Reading an Antibody Interface on Excinuclease ABC Subunit C

The surface this antibody Fv covers centers on a helix of charged residues, flanked by loops and tyrosine-bearing strands. It belongs to excinuclease ABC subunit C from Bacteroidota, and the sequence may represent just one domain. Every structure and outcome here comes from computer prediction, with nothing measured in a laboratory.

Target: MEYVVYILFSEKLNKYYVGYTNDLSERIERHNTSRSKYTSRGIPWKLLKVYPCKDRSEAVQLEKVIKGKGARRYMEDKK

Starting design: VH: EVKLEESGGGLVQPGGSMKLSCVASGFSIDEYVVNWVRQSPEKGLDWVAEIRDSFEDYVTHYAESVKGRFTISRDDSKNSVYLQMNNLRPEDTGIYYCTPTSWSKAYWGQGTLVTVSA VL: DVVMTQTPLSLPVSLGDQASISCRSSQSLLSIFGISALHWFLQKPGQSPKLLIYKASNRSSGVPERFSGSGSGTDFTLKISRVEAEDLGVYFCSQVLYSPLTFGGGTKLEIK

HC and LC mark the antibody's heavy and light chains, each numbered sequentially. Residues without a chain label belong to the target. Each step is compared with the reference, the best design so far, which is initially the starting design.

Problem 1. HC Glu56 forms a salt bridge with Arg30. What does HC Glu56Gln do?

Solution. Predicted affinity holds steady, and the reference stays. Glutamine lies against Arg30 and hydrogen-bonds to it, so a neutral polar partner apparently suffices.

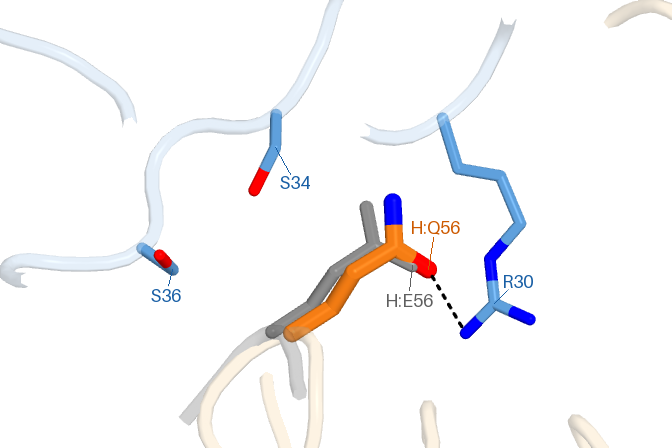
HC Glu56Gln near Arg30, Ser34 and Ser36, with the old side chain gray, the new one orange and target residues blue. Each close-up shows one of several predicted models, with close polar atoms joined by dashes; a bond that most other predictions lack is treated as absent in the text.

Problem 2. HC Glu56Asp shortens that same partner of Arg30. How does it fare?

Solution. It ranks level with the reference and is not kept. Aspartate still makes the salt bridge, suggesting some latitude in length.

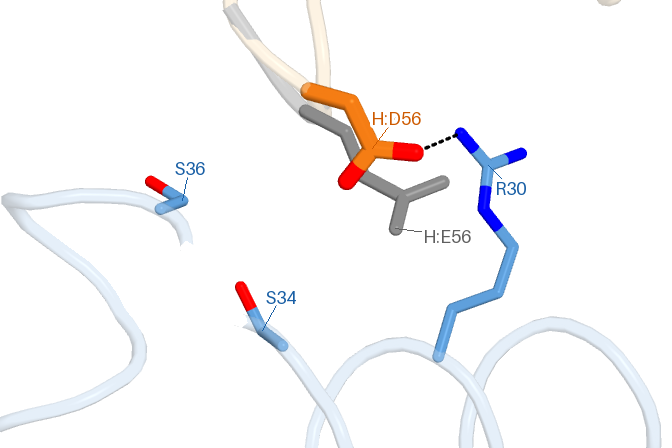
HC Glu56Asp with Arg30, Ser34 and Ser36.

Problem 3. HC Asp57 touches Ser36 and hydrogen-bonds to the Lys37 backbone, while LC Ala37 has no stable target contact. What follows from HC Asp57Gly/LC Ala37Leu?

Solution. The prediction hardly moves, so neither is retained. Glycine only grazes Lys37, and leucine makes no lasting contact. New contacts from HC Phe55 to Ser36 and HC Glu56 to Arg35 may offset the losses.

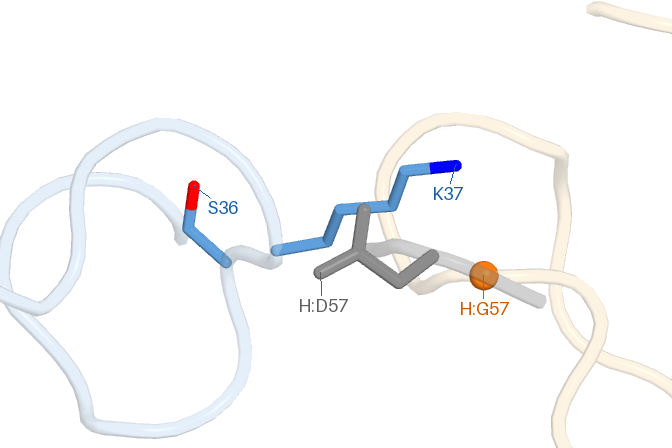
HC Asp57Gly with Ser36 and Lys37.

Problem 4. LC Ile32, in CDR-L1, rests against Glu29 and hydrogen-bonds to it through its own backbone. Does LC Ile32Val matter?

Solution. No change in affinity is expected, and isoleucine stays. Valine preserves both interactions, so the extra carbon seems dispensable.

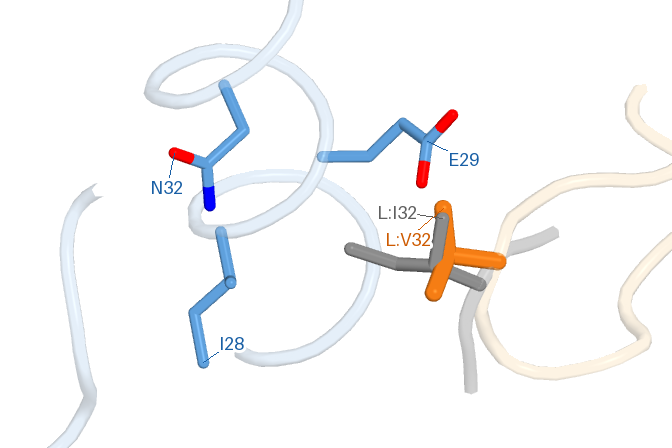
LC Ile32Val with Ile28, Glu29 and Asn32.

Problem 5. HC Asp53 forms a salt bridge with Arg30, and LC Ser31 brushes Glu29. How does HC Asp53Tyr/LC Ser31Asp compare?

Solution. The pair ranks about the same and is set aside. Tyrosine lies against Arg30, while the new aspartate brings like charge up to Glu29. HC Glu56 loses its salt bridge and LC Ile32 its hold on Glu29, but new CDR-H1 contacts with Tyr20 and Arg56 may compensate.

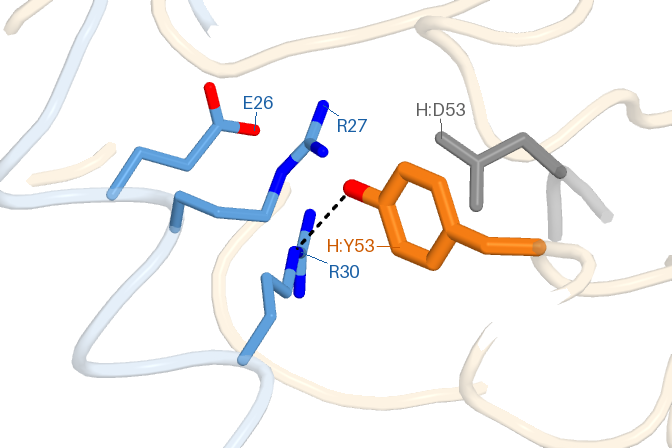
HC Asp53Tyr with Glu26, Arg27 and Arg30.

Problem 6. HC Val33 only just reaches Arg30. What comes of HC Val33Thr?

Solution. There is no predicted gain or loss, and valine remains. The similarly sized threonine makes no stable target contact, consistent with a marginal position.

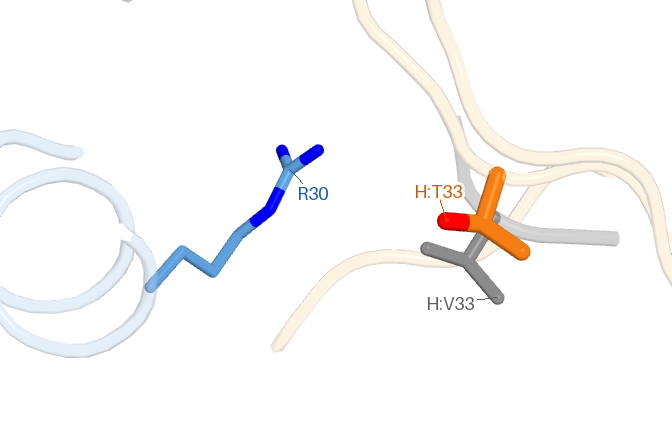
HC Val33Thr with Arg30.

Problem 7. HC Lys105, in CDR-H3, has no persistent target contact. What is the effect of HC Lys105Arg?

Solution. The ranking is essentially unchanged, as is the reference. Arginine keeps the charge and also finds no partner, which probably explains the tie.

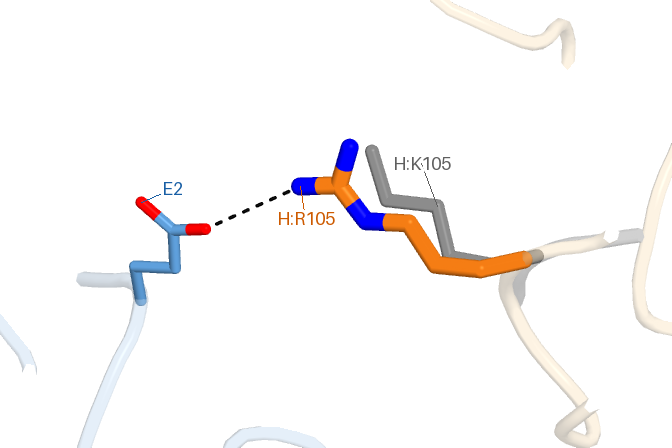
HC Lys105Arg with Glu2.

Problem 8. HC Glu56 pairs with Arg30, and LC Ser31 lightly touches Glu29. What happens with HC Glu56Phe/LC Ser31Asp?

Solution. A large predicted loss rules the pair out. No reliable binding arrangement emerges, so contacts cannot explain it. Because LC Ser31Asp is tolerated in step 5, suspicion falls on the bulky, nonpolar phenylalanine, though neither mutation is tested alone.

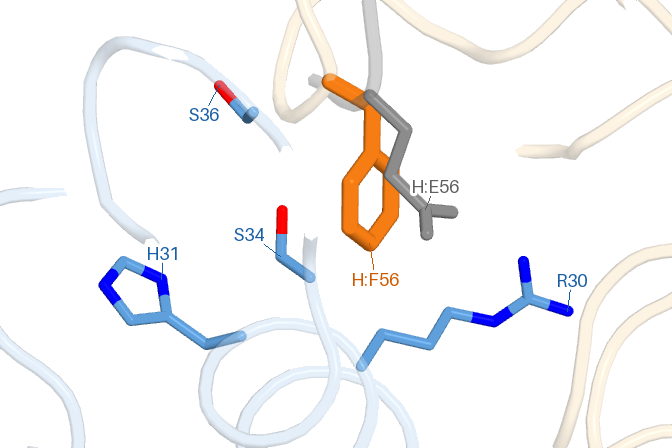
HC Glu56Phe with Arg30, His31, Ser34 and Ser36.

Problem 9. LC Ile32 meets Glu29 through close contact and a backbone hydrogen bond. How does LC Ile32Glu rank?

Solution. It ranks lower and is dropped. The modelled placement is too uncertain to read, but repulsion between the new glutamate and Glu29 is a plausible cause.

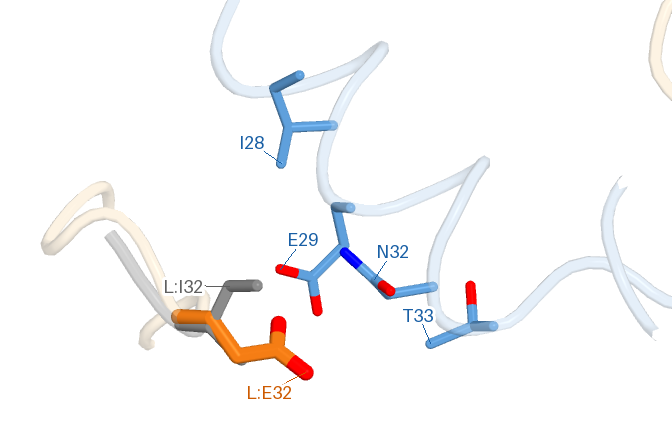
LC Ile32Glu overlaid on the earlier design's pose, with Ile28, Glu29, Asn32 and Thr33.

Problem 10. HC Asp57 contacts Ser36 and the Lys37 backbone. What does HC Asp57Gly do alone?

Solution. Expected affinity is similar, and the reference stands. Glycine merely skims Ser36 and Tyr38, so the aspartate's hydrogen bond seems to contribute little.

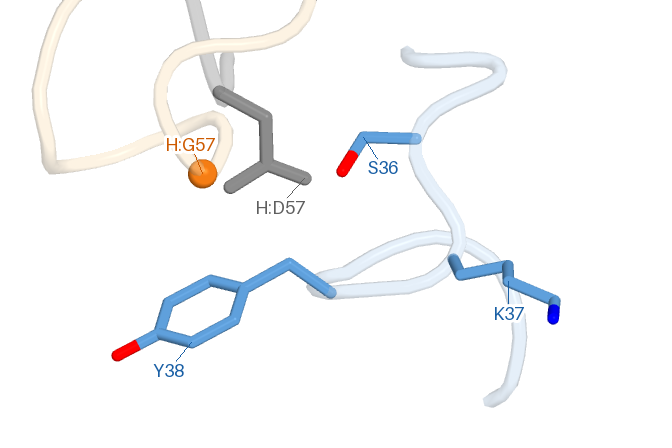
HC Asp57Gly with Ser36, Lys37 and Tyr38.

Problem 11. LC Ser31 makes faint contact with Glu29. Where does LC Ser31Asn land?

Solution. It ties with the reference and goes no further. Asparagine settles against Glu29 as LC Ile32 loses its close fit there, perhaps an even exchange.

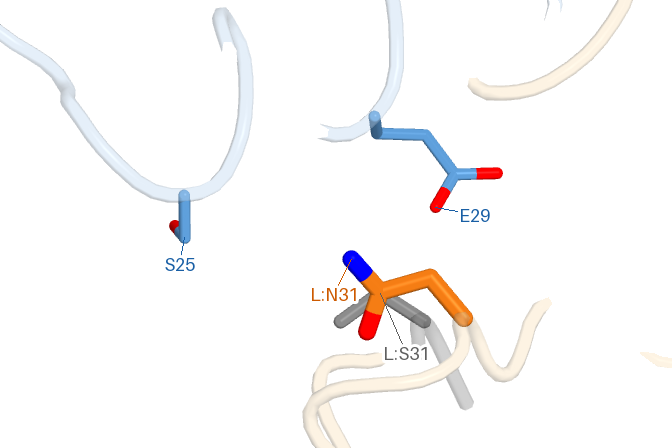
LC Ser31Asn with Ser25 and Glu29.

Problem 12. In CDR-H1, HC Ser28 has no stable target contact. HC Glu31 touches and hydrogen-bonds to Tyr3 and forms a salt bridge with Arg56. What results from HC Ser28Asp/Glu31Arg?

Solution. The pair is expected to enhance affinity and becomes the reference. HC Asp28 touches Arg56. HC Arg31 lies along Tyr20 and hydrogen-bonds to its side chain and backbone, while its own backbone bonds to Arg27 despite their like charges. HC Asp30 gains a hydrogen bond to Tyr20, and HC Asp53 a salt bridge to Arg27. This richer network probably helps, but the credit cannot be divided between the mutations.

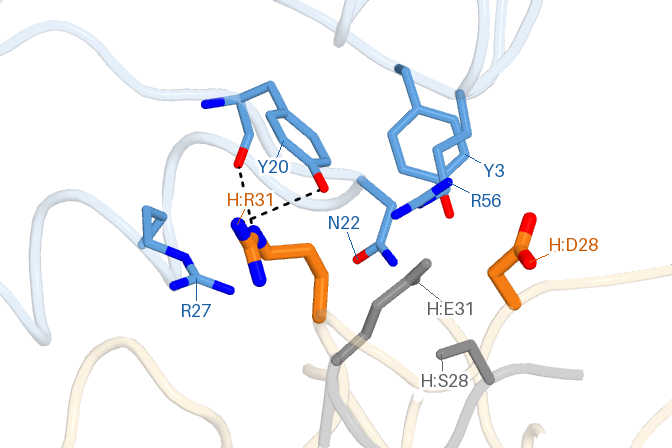
HC Ser28Asp/Glu31Arg with Tyr3, Tyr20, Asn22, Arg27 and Arg56.

Problem 13. HC Glu56 now hydrogen-bonds to Ser34 as well as pairing with Arg30. What does HC Glu56Asp do in this setting?

Solution. The prediction is flat, so glutamate stays. Aspartate keeps only the Arg30 salt bridge, implying that the Ser34 contact is optional.

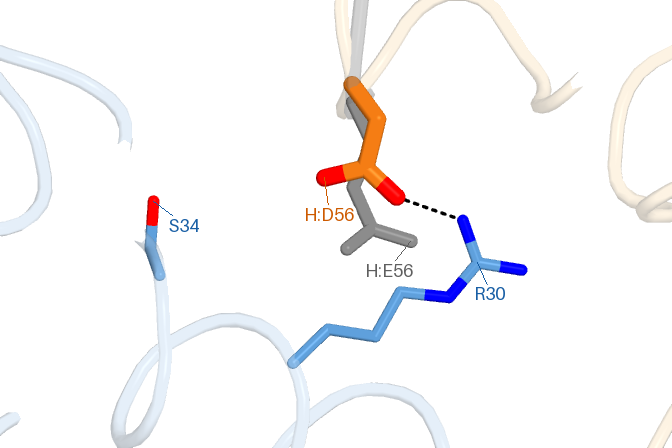
HC Glu56Asp with Arg30 and Ser34.

Problem 14. HC Ser54, in CDR-H2, makes no lasting contact with the target. How does HC Ser54Glu fare?

Solution. It ranks higher and is carried forward. Glutamate has no stable contact either, so direct interactions do not explain the result. Longer-range attraction to this arginine-rich surface is one possibility.

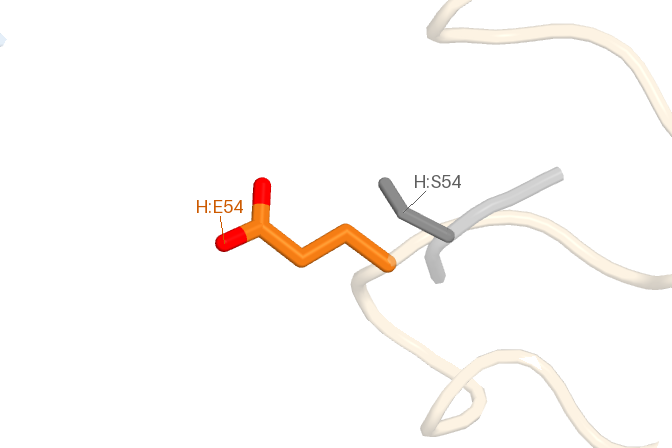
HC Ser54Glu, with no target residue near enough to draw.

Problem 15. LC Ile32 still leans on Glu29 and bonds to it through its backbone. What does LC Ile32Ser bring?

Solution. The result is a predicted gain, and serine joins the reference. It keeps the backbone bond and adds a side-chain hydrogen bond to Glu29. Elsewhere, HC Arg31 gains a salt bridge with Glu63. A hydroxyl can donate to the Glu29 carboxylate, which may explain why serine outdoes the nonpolar isoleucine and valine and the like-charged glutamate.

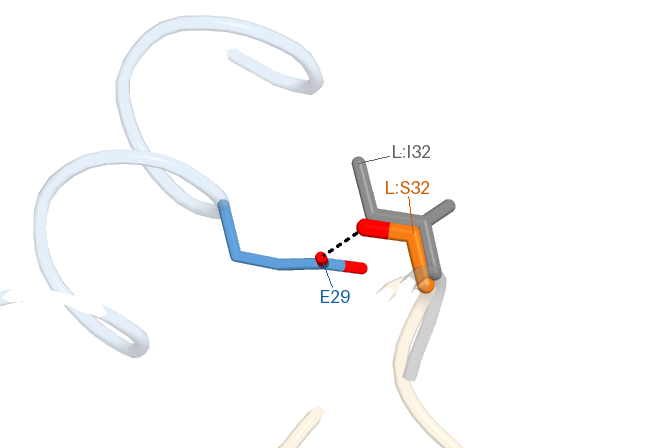
LC Ile32Ser with Glu29.

Problem 16. HC Asp53 forms salt bridges with both Arg27 and Arg30. What follows from HC Asp53Arg?

Solution. This mutation is expected to reduce affinity sharply and is discarded. Arginine pairs with Glu26 but sits close to both target arginines, and the HC Arg31 link to Glu63 disappears. Since neutral tyrosine is tolerated in step 5, albeit in a different background, repulsion likely matters more than the missing acid.

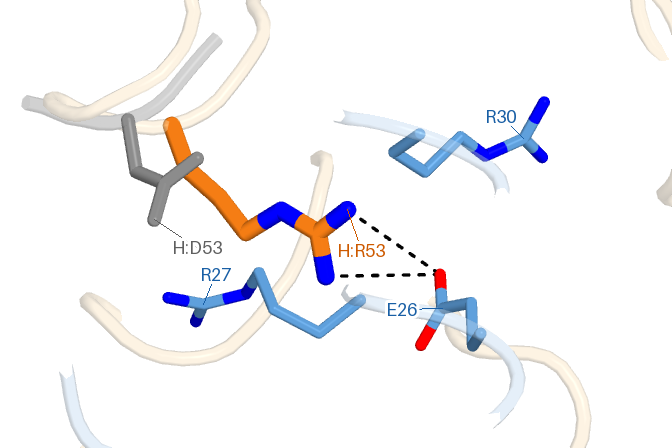
HC Asp53Arg with Glu26, Arg27 and Arg30.

Problem 17. HC Arg31 engages Tyr20, Arg27 and Glu63. How does HC Arg31Gln compare?

Solution. It ranks far lower, and arginine is retained. Glutamine touches Tyr20 and hydrogen-bonds to Arg27, but loses the Tyr20 backbone bond and the Glu63 salt bridge. Arginine's reach and charge seem to outweigh any repulsion from Arg27.

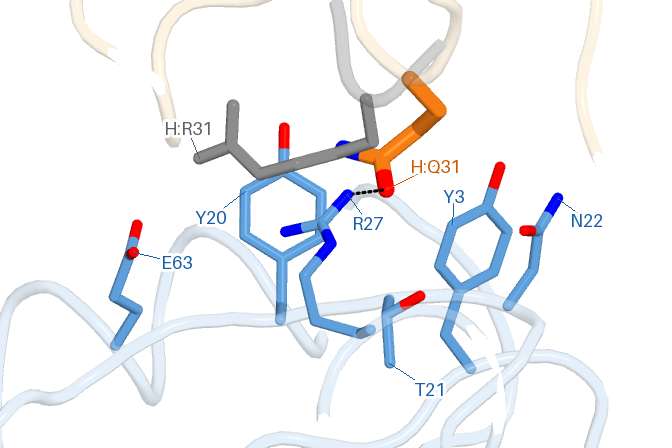
HC Arg31Gln with Tyr3, Tyr20, Arg27 and Glu63.

The best design overall is the reference from step 15, carrying HC Ser28Asp/Glu31Arg/Ser54Glu and LC Ile32Ser. It ranks far higher than the start, with a confidently predicted interface.

Final design: VH: EVKLEESGGGLVQPGGSMKLSCVASGFDIDRYVVNWVRQSPEKGLDWVAEIRDEFEDYVTHYAESVKGRFTISRDDSKNSVYLQMNNLRPEDTGIYYCTPTSWSKAYWGQGTLVTVSA VL: DVVMTQTPLSLPVSLGDQASISCRSSQSLLSSFGISALHWFLQKPGQSPKLLIYKASNRSSGVPERFSGSGSGTDFTLKISRVEAEDLGVYFCSQVLYSPLTFGGGTKLEIK

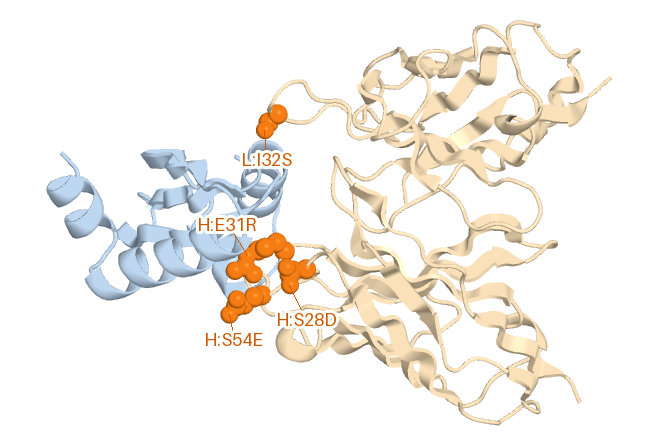
The whole final complex, with the target pale blue, the binder pale orange and side chains that differ from the start as orange spheres.

The predictions favor a binder that complements this surface's charges locally. In CDR-H1, they favor arginine at HC 31, reaching Tyr20 and Glu63, alongside aspartates at HC 28 and 30 that pair with Arg56. In CDR-H2, aspartate at HC 53 suits Arg27 and Arg30, HC 56 accepts an acid or glutamine, and glutamate is preferred to serine at HC 54 despite making no stable contact. At LC 32, a small hydrogen-bond donor suits Glu29.

Several unmutated residues also carry the modelled interface, though their alternatives are untested. HC Phe55 nestles among Tyr17, Arg27, Arg30, His31 and Thr39. HC Trp103 and LC Phe33 cover the helix between Ser25 and Glu29, and LC Lys55 pairs with Asp23.

The predictions argue against positive charge at HC 53, negative charge at LC 32, trading HC Arg31 for glutamine and, less certainly, a bulky nonpolar ring at HC 56.